# Recognition of a DUF2922 protein by a helical minibinder

The target was a DUF2922 domain-containing protein from *Candidatus* Epulonipiscium sp., and the sequence used may represent a single domain of it. Its binding site comprised one face of a helix, the flanking loops and nearby strands. The binder was an 88-residue miniprotein with four helices.

Target sequence: MEKKILQMIFKTQDGSAMTLSLGDLKENLTESEISTVMDEIVAKRLFASNKGAVAAKDKARFVTQTVEEIAI

Starting binder sequence: SRRMLRKLRQAAALAAVAVRLGLRGTVEQALRAFRRARRRAEEEGEEIDLDDDFDPDEFERFLEDYLRNPSERARRRAERYLDLLAEQ

Folding the sequences together gives this model.
Amino acid sequence: MEKKILQMIFKTQDGSAMTLSLGDLKENLTESEISTVMDEIVAKRLFASNKGAVAAKDKARFVTQTVEEIAI
Amino acid sequence: SRRMLRKLRQAAALAAVAVRLGLRGTVEQALRAFRRARRRAEEEGEEIDLDDDFDPDEFERFLEDYLRNPSERARRRAERYLDLLAEQ
């Protein structure tokens, strides 16, 4: 079984990182769609951490987890 | 409290982002989180006023409708919700 998640990584005002993880990817997302949403998150100040408001996008990546059960 | 309303705003924002990206499973989880945050605010007597034009009942129905029948139009409507949730 494979699960694929999107990590959207931002820099906060103090220079730390904040990650939004969204799971259950069933469709292909384009770089443009992800970048546009990340820009919107920054511009609209939709999220903050204890290290301050999200100030800039940094990077995005897919993380894939494969689960294989062993018959016992 | 202002902290509780901020958490509610961020839960709504996450749900709308999930709709924008077409992440159906994340929308379901985000709807549950939004409902939980809303109940906690109401239990503490907080008046839910995230924006003059933001109606939490209509927002929950929007998410439920998306889960029943995902559409590209819903993705564009989610963008408008993100505008309403924006901090000034």
């Amino acid at each position: 079984m494979e699960k694929k998640i999107l990590q959207m990584i931002f820099k906060t005002q103090d220079g730390s990182a904040m990650t939004l993880s969204l799971g259950d990817l069933k469709e292909n997302l384009t770089e443009s769609e992800i970048s546009t949403v990340m820009d919107e998150i920054v511009a609209k100040r939709l999220f903050a951490s204890n290290k301050g408001a999200v100030a800039a996008k940094d990077k995005a990546r897919f993380v894939t987890q494969t689960v294989e059960e062993i018959a016992i | 409290s202002r902290r509780m309303l901020r958490k509610l705003r961020q839960a709504a924002a996450l749900a709308a982002v999930a709709v924008r990206l077409g992440l159906r499973g994340t929308v379901e989880q985000a709807l549950r989180a939004f409902r939980r945050a809303r109940r906690r605010a109401e239990e503490e007597g907080e008046e839910i006023d995230l924006d003059d034009d933001f109606d939490p009942d209509e927002f929950e129905r929007f998410l439920e409708d998306y889960l029943r029948n995902p559409s590209e139009r819903a993705r564009r409507r989610a963008e408008r919700y993100l505008d309403l949730l924006a901090e000034q």

At the outset, the binder's first helix lay against target Leu29, Val37, Ile41, Leu46 and Phe47. The following loop and the start of the second helix met the target stretch from Leu22 to Leu25, while the fourth helix passed target Glu40 and Lys44. All structures and effects described here were computed, not measured.

## Trial 1: p.Gln29Arg

Gln29, in the binder's second helix, had no steady contact with the target. When it became arginine, predicted binding stayed about level, and the starting design was retained. Arg29 formed a salt bridge with target Asp24, but such pairs may barely repay the cost of shedding water.

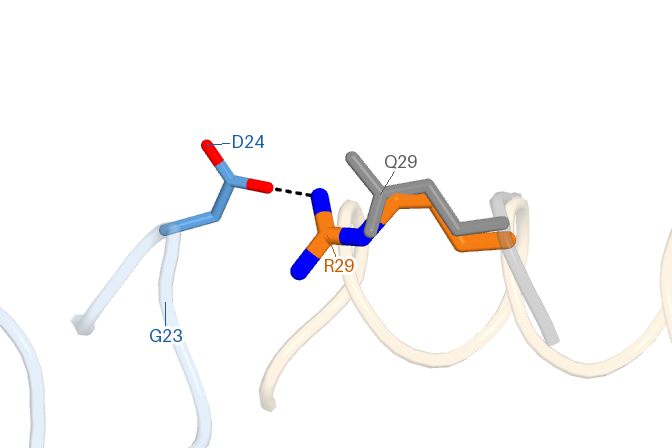
The p.Gln29Arg change near target Gly23 and Asp24, with the old side chain gray, the new one orange and target residues blue. In every panel, a dashed line is a polar contact in that particular model; the text goes by what most predictions agree on, which may be fewer bonds.

## Trial 2: p.Gln10Ile

Gln10, in the binder's first helix, rested on target Phe47. After p.Gln10Ile, the predicted affinity was lower. Ile10 still touched Phe47, and binder Val17 now did too, but binder Ala13 lost target Leu46. The branched side chain may have altered how the helix sat.

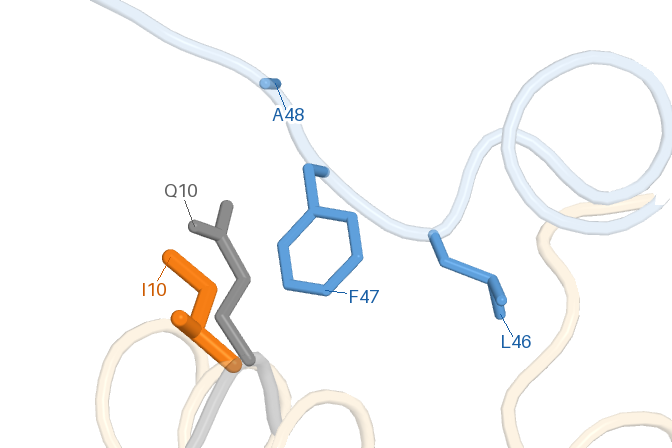
The p.Gln10Ile change with target Leu46, Phe47 and Ala48.

## Trial 3: p.Leu23Glu and p.Leu85Asp

Binder loop residue Leu23 lay against target Leu22 and Leu25, while Leu85, in the fourth helix, grazed target Leu46. Making both acidic hurt predicted binding severely. The binder could no longer be placed reliably. A carboxylate facing leucines was a plausible cause, although neither change was tested alone.

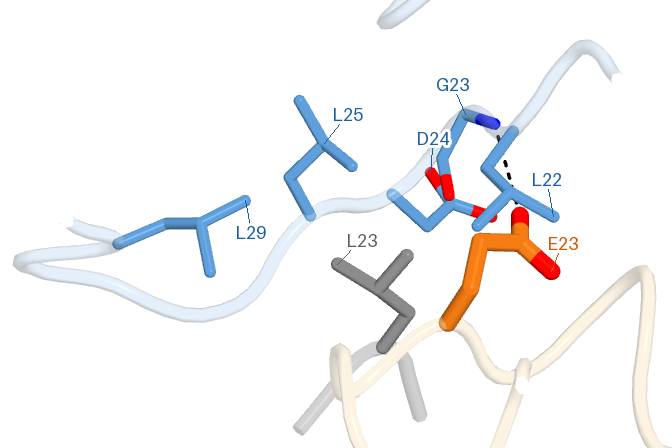
The p.Leu23Glu change with target Leu22, Leu25 and Leu29.

## Trial 4: p.Gly25Asn

Gly25, at the start of the binder's second helix, only brushed target Asp24. With asparagine there, predicted binding went up, and this became the best design so far. Asn25 hydrogen-bonded to the backbone of Asp24. Binder Leu21 also gained target Glu33, and binder Leu23 gained target Glu27 and Leu29, suggesting that the amide helped seat this segment against the target loop.

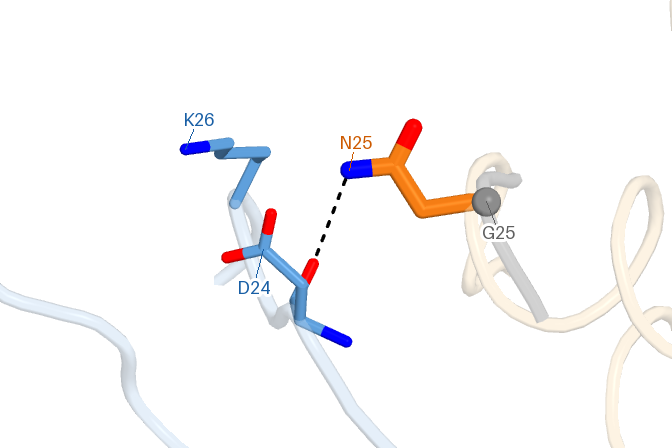
The p.Gly25Asn change beside target Asp24 and Lys26.

## Trial 5: p.Gln10Asn

Binder Gln10, still against target Phe47, was shortened to asparagine. Afterward, the computed affinity was about the same, and the change was not kept. Asn10 retained Phe47 and hydrogen-bonded to the backbone of target Ala48, while binder Arg6 reached target Ala48 and Ser49. Why the added contacts brought no clear benefit was unexplained.

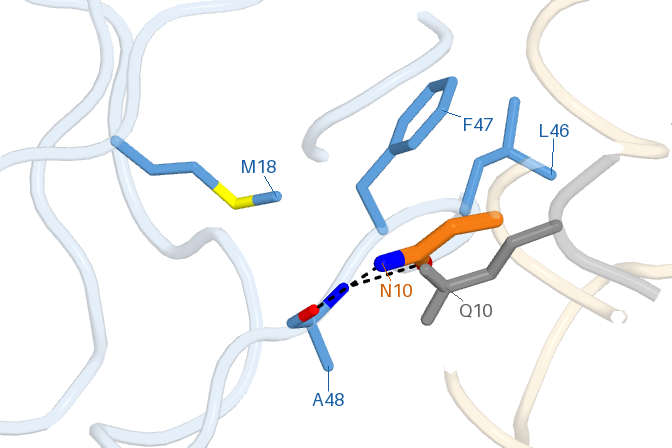
The p.Gln10Asn change with target Met18, Leu46, Phe47 and Ala48.

## Trial 6: p.Gln29Arg

With Asn25 in place, binder Gln29 lightly touched target Gly23 and Asp24. The p.Gln29Arg change hurt predicted binding. The salt bridge to Asp24 formed again, but binder Leu23 lost target Glu27 and Leu29, and binder Arg24 lost its backbone hydrogen bond to Glu27. The arginine's value apparently depended on its surroundings.

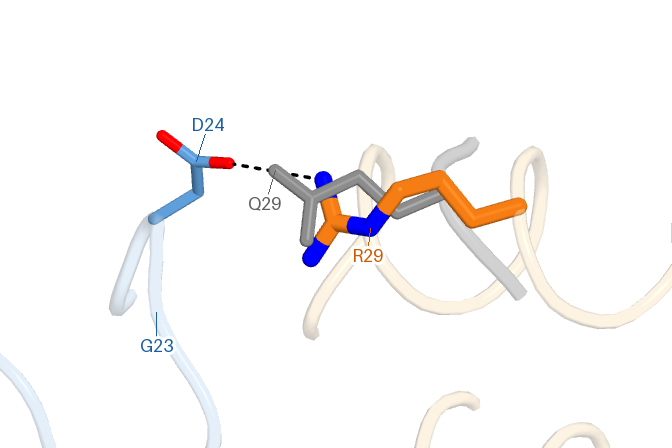
The p.Gln29Arg change beside target Gly23 and Asp24.

## Trial 7: p.Leu21Val, p.Gln29Glu and p.Leu82Gln

Leu21, ending the binder's first helix, nestled among target Leu29, Glu33 and Val37. Binder Gln29 skimmed target Gly23 and Asp24, and Leu82, in the fourth helix, leaned on target Leu46. When all three were changed, predicted binding dropped sharply, leaving no dependable model of the complex. Lost nonpolar surface and a new acid near Asp24 could each have contributed.

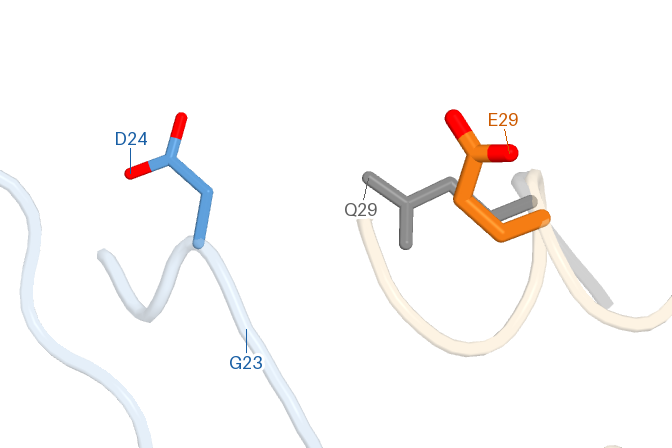
The p.Gln29Glu change, overlaid on the earlier design's pose, with target Gly23 and Asp24.

## Trial 8: p.Gln10Phe, p.Leu14Gly and p.Leu21Val

Along the binder's first helix, Gln10 and Leu14 shared target Phe47, and Leu21 met target Leu29, Glu33 and Val37. After these changes, the predicted affinity was far lower. No trustworthy arrangement emerged. Glycine removes a packing surface and tends to destabilize helices, but its effect could not be separated from the others.

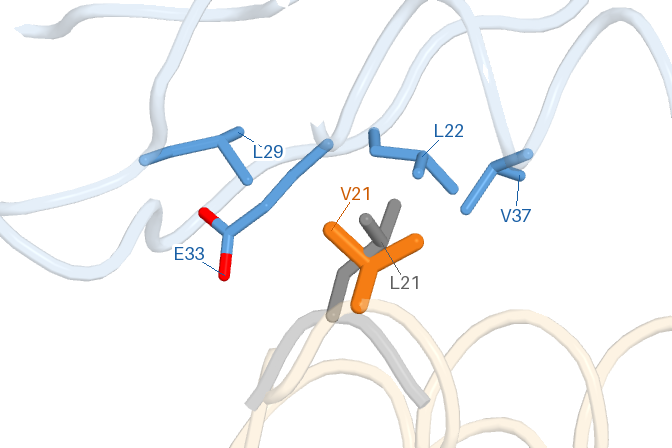
The p.Leu21Val change among target Leu22, Leu29, Glu33 and Val37.

## Trial 9: p.Leu82Trp

Binder Leu82 rested against target Leu46. The change to tryptophan greatly hurt predicted binding. Trp82 kept Leu46 and reached target Val37 and Glu40, but binder Arg20 lost its salt bridge with Glu40. Binder Ala13 and Leu21 also lost target Leu46 and Glu33, respectively. The large ring probably made its contacts at the expense of the first helix.

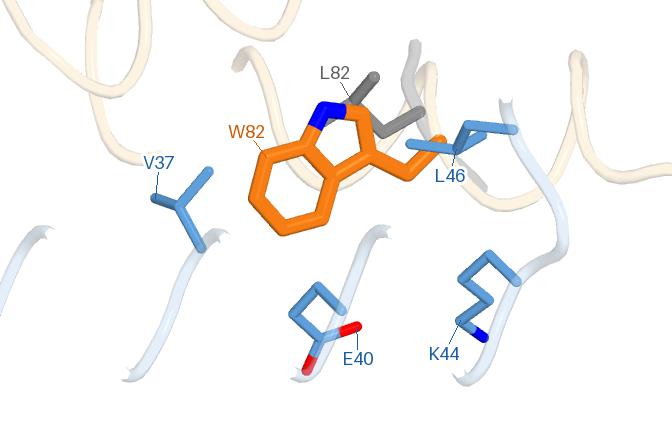
The p.Leu82Trp change with target Val37, Glu40, Lys44 and Leu46.

## Trial 10: p.Leu21Ala, p.Arg75Asn and p.Ala86Leu

Binder Leu21 sat among target Leu29, Glu33 and Val37. Toward the binder's C-terminus, Arg75 scarcely reached target Glu33, and Ala86 touched target Lys44. With all three replaced, predicted binding fell steeply, and the binder's placement became uncertain. Trimming Leu21 may have left a nonpolar hollow unfilled, though the other changes could also have mattered.

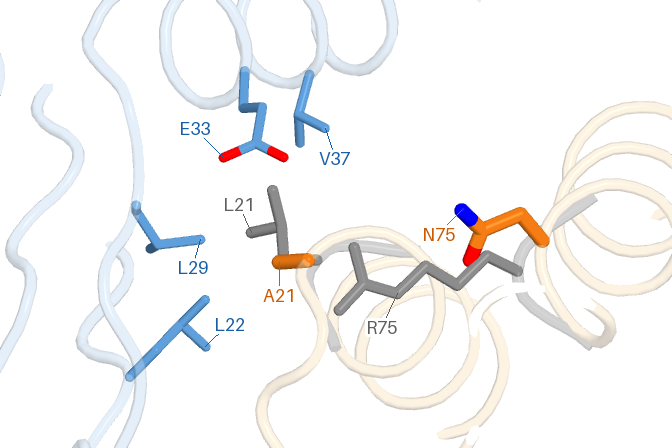
The p.Leu21Ala and p.Arg75Asn changes, overlaid on the earlier design's pose, with target Leu22, Leu29, Glu33 and Val37.

## Trial 11: p.Glu79Gln

Glu79, in the binder's fourth helix, lay near the like charge of target Glu40. After p.Glu79Gln, the modelled affinity was lower. Gln79 hydrogen-bonded to Glu40, but binder Leu21 lost target Leu29, and binder Leu82 lost target Leu46. The altered packing may have outweighed any relief from repulsion.

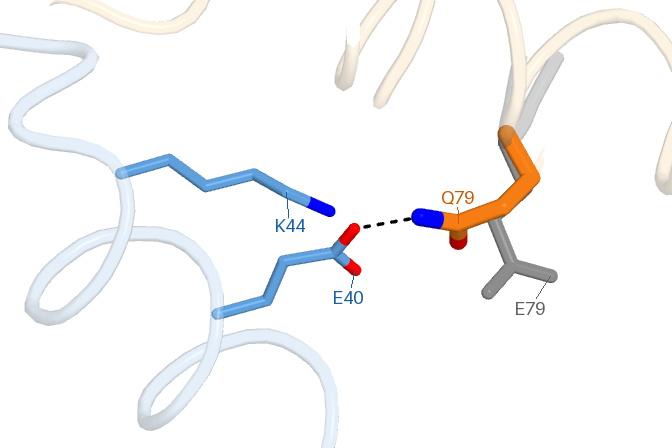
The p.Glu79Gln change near target Glu40 and Lys44.

## Trial 12: p.Leu21Phe, p.Glu79Ser and p.Glu87Asp

Binder Leu21 contacted target Leu29, Glu33 and Val37, and binder Glu79 faced target Glu40. Glu87, in the binder's tail, made a main-chain hydrogen bond with target Lys44. The combined changes hurt predicted binding.

Phe21 reached further, adding target Leu6, Met8, Leu22 and Ile34 while leaving Glu33. Ser79 made only glancing contact, and Asp87 kept the main-chain bond. Binder Arg24 and Asn25 lost their hydrogen bonds to the target loop, perhaps displaced by the ring, although no single change could be blamed.

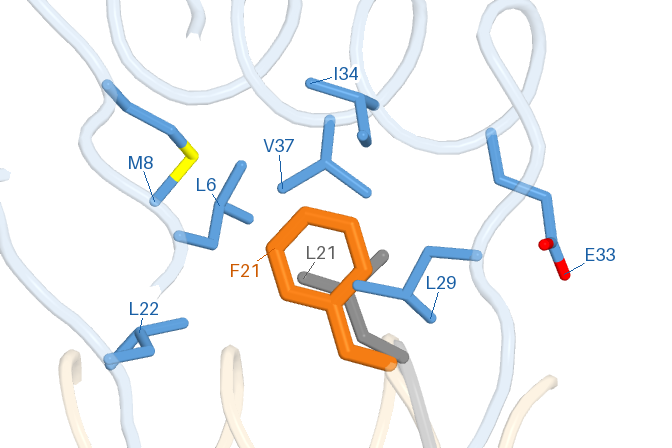
The p.Leu21Phe change among target Leu6, Met8, Leu22, Leu29, Ile34 and Val37.

## Trial 13: p.Gln10Asn, p.Thr26Glu and p.Phe62Glu

Binder Gln10 touched target Phe47, and Thr26, in the second helix, touched target Leu22. Phe62, in the third helix, had no lasting target contact. When all three were changed, predicted binding went up, giving a new best design so far.

Asn10 again bonded to the backbone of target Ala48, and binder Arg6 lay along target Ala48, Ser49 and Asn50. Glu26 kept Leu22 and hydrogen-bonded to the backbone of target Gly23, despite the nearby charge of Asp24. Holding the target backbone at both ends of the site may have helped, but Asn10 alone had been neutral, and the other changes were not isolated. The loop contacts lost in trial 6 disappeared here too, so they were evidently dispensable in this setting.

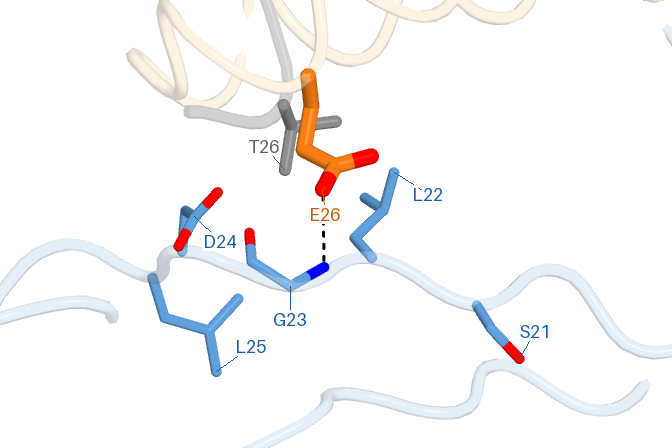
The p.Thr26Glu change along target Ser21 to Leu25.

## Trial 14: p.Arg75Glu

Binder Arg75 now had no steady partner on the target. After its charge was reversed, the predicted affinity was essentially the same, and arginine was retained. Glu75 likewise made no steady contact, which probably explained the indifference.

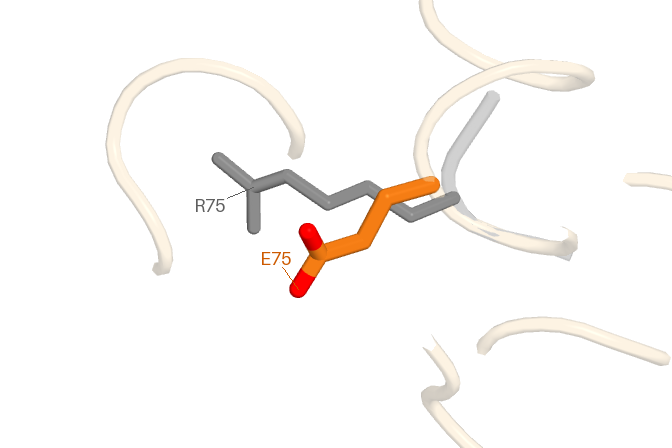
The p.Arg75Glu change, with no target residue close enough to draw.

## Trial 15: p.Arg9Glu and p.Glu26Gln

Binder Arg9 grazed target Leu46, while binder Glu26 lay on target Leu22 and Gly23 and bonded to the latter's backbone. The paired changes hurt predicted binding. Gln26 kept the packing but lost the hydrogen bond, and Glu9 had no steady contact. Binder Arg6 and Leu14 also lost target Asn50 and Leu22, respectively. These losses may have cost more than was gained by removing a charge near target Asp24.

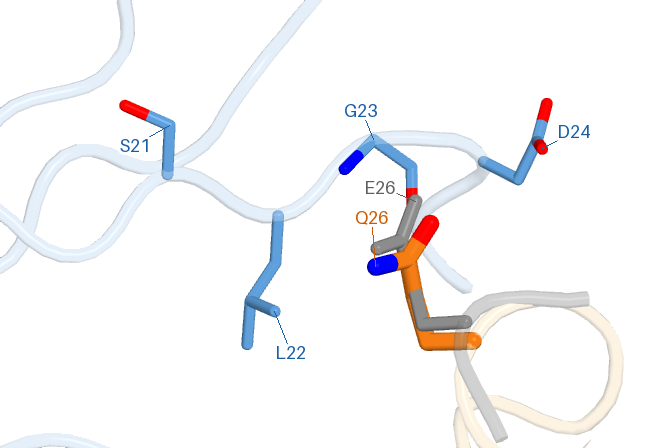
The p.Glu26Gln change with target Ser21, Leu22, Gly23 and Asp24.

## Trial 16: p.Glu87Asp

Binder Glu87 bonded to the backbone of target Lys44 and now also formed a salt bridge with target Arg45. When it was shortened to aspartate, predicted binding hardly moved, and the change was set aside. Asp87 lost the salt bridge but still touched Arg45 and kept the backbone bond, suggesting that the charge pair contributed little.

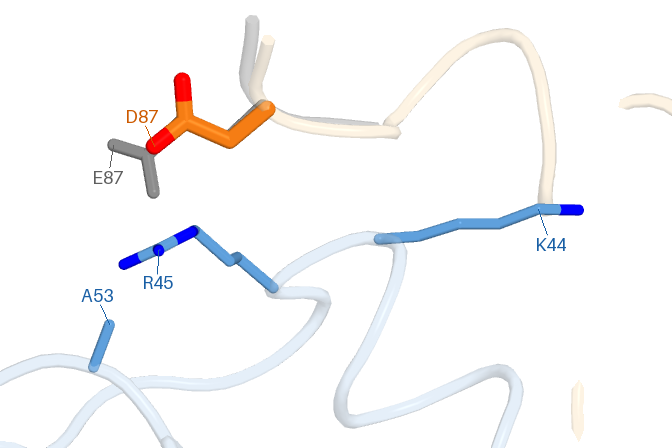
The p.Glu87Asp change near target Lys44, Arg45 and Ala53.

## Trial 17: p.Gln29Arg and p.Glu87Gln

Binder Gln29 had no steady target contact at this stage, while binder Glu87 engaged target Lys44 and Arg45. After both changes, the predicted affinity was higher, and the pair joined the best design so far.

Arg29 formed its salt bridge with target Asp24. Gln87 gave up Arg45 but preserved the backbone bond to Lys44. Arginine had not helped earlier, and it may now have offset the repulsion between binder Glu26 and target Asp24. The gain could equally have come from Gln87.

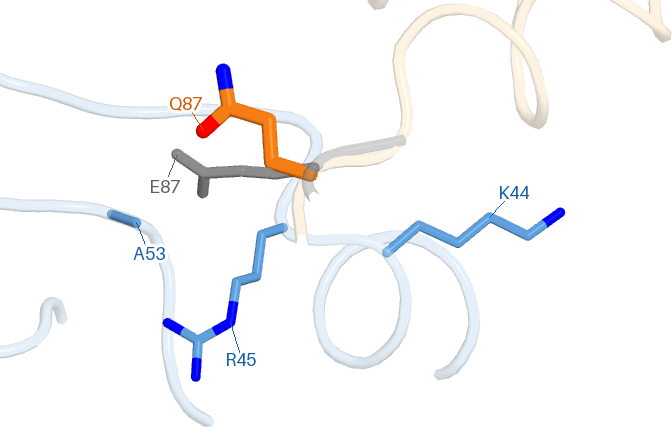
The p.Glu87Gln change near target Lys44, Arg45 and Ala53.

## Trial 18: p.Leu21Lys

Binder Leu21 fitted against target Leu29, Glu33 and Val37, and its backbone hydrogen-bonded to target Lys26. The p.Leu21Lys change severely hurt predicted binding, and no reliable bound arrangement remained. The likely reason was the cost of placing a charge in a largely nonpolar hollow, even with Glu33 nearby.

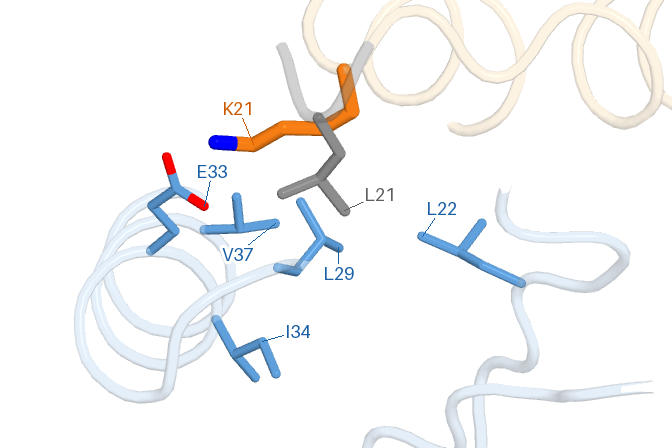
The p.Leu21Lys change among target Leu22, Leu29, Glu33, Ile34 and Val37.

## Trial 19: p.Asn10Arg, p.Leu21Glu and p.Gly22Glu

Binder Asn10 engaged target Phe47 and Ala48, binder Leu21 occupied its hollow, and the adjoining loop residue Gly22 just reached target Lys26. With charged residues at all three positions, predicted binding went far down. The complex was too uncertain to assign contacts. Burial of Glu21 was a plausible penalty, though not necessarily the only one.

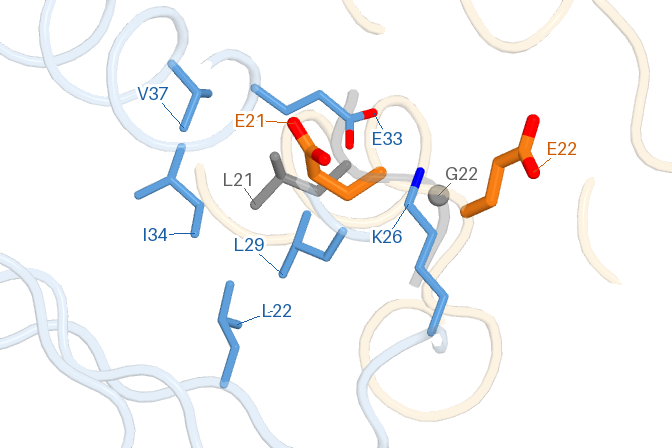
The p.Leu21Glu and p.Gly22Glu changes, overlaid on the earlier design's pose, with target Leu22, Lys26, Leu29, Glu33 and Val37.

## The resulting design

The best design overall came from trial 17. It carried p.Gln10Asn, p.Gly25Asn, p.Thr26Glu, p.Gln29Arg, p.Phe62Glu and p.Glu87Gln. Its interface was modelled with confidence, and it was predicted to bind far better than the starting design.

Final binder sequence: SRRMLRKLRNAAALAAVAVRLGLRNEVERALRAFRRARRRAEEEGEEIDLDDDFDPDEFERELEDYLRNPSERARRRAERYLDLLAQQ

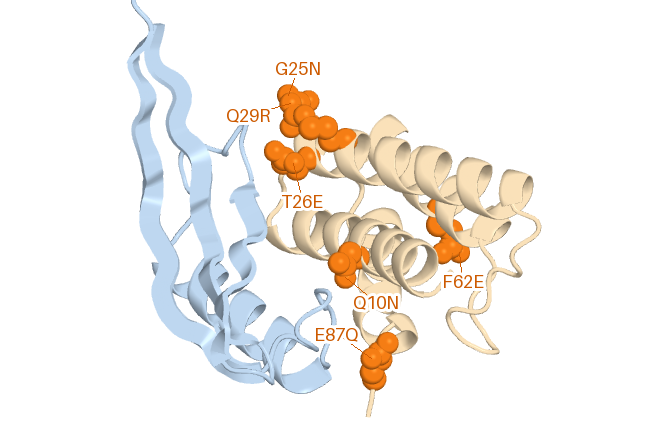
The whole final complex, with the target pale blue, the binder pale orange and side chains that differ from the start as orange spheres.

## What this target wants from a binder

The predictions favored keeping a nonpolar center, with binder Ala13, Leu14 and Val17 around target Phe47, binder Leu21 against target Leu29 and Val37, and binder Leu23 on target Leu22 and Leu25. Leucine appeared best suited to position 21. Every variant replacing it fared worse, although only lysine was tested alone.

Around that center, the predictions favored polar side chains able to reach the target's loop backbones, as binder Asn10 did at target Ala48 and binder Glu26 at target Gly23. Binder Asn25 was the only change to help by itself, though its hydrogen bond to target Asp24 had given way to simple packing in the final model. Binder position 87 held target Lys44 through its main chain and did not appear to need a charge.

Salt bridges from binder Arg20 to target Glu40 and from binder Asp83 to target Lys44 were present at both start and finish, whereas binder Arg29 was favored only alongside other changes. The predictions argued against charges at binder positions 21 and 23, isoleucine at 10, tryptophan at 82, and neutralizing Glu79 merely because it faced another acid. A new contact was best judged together with what it disturbed elsewhere in the interface.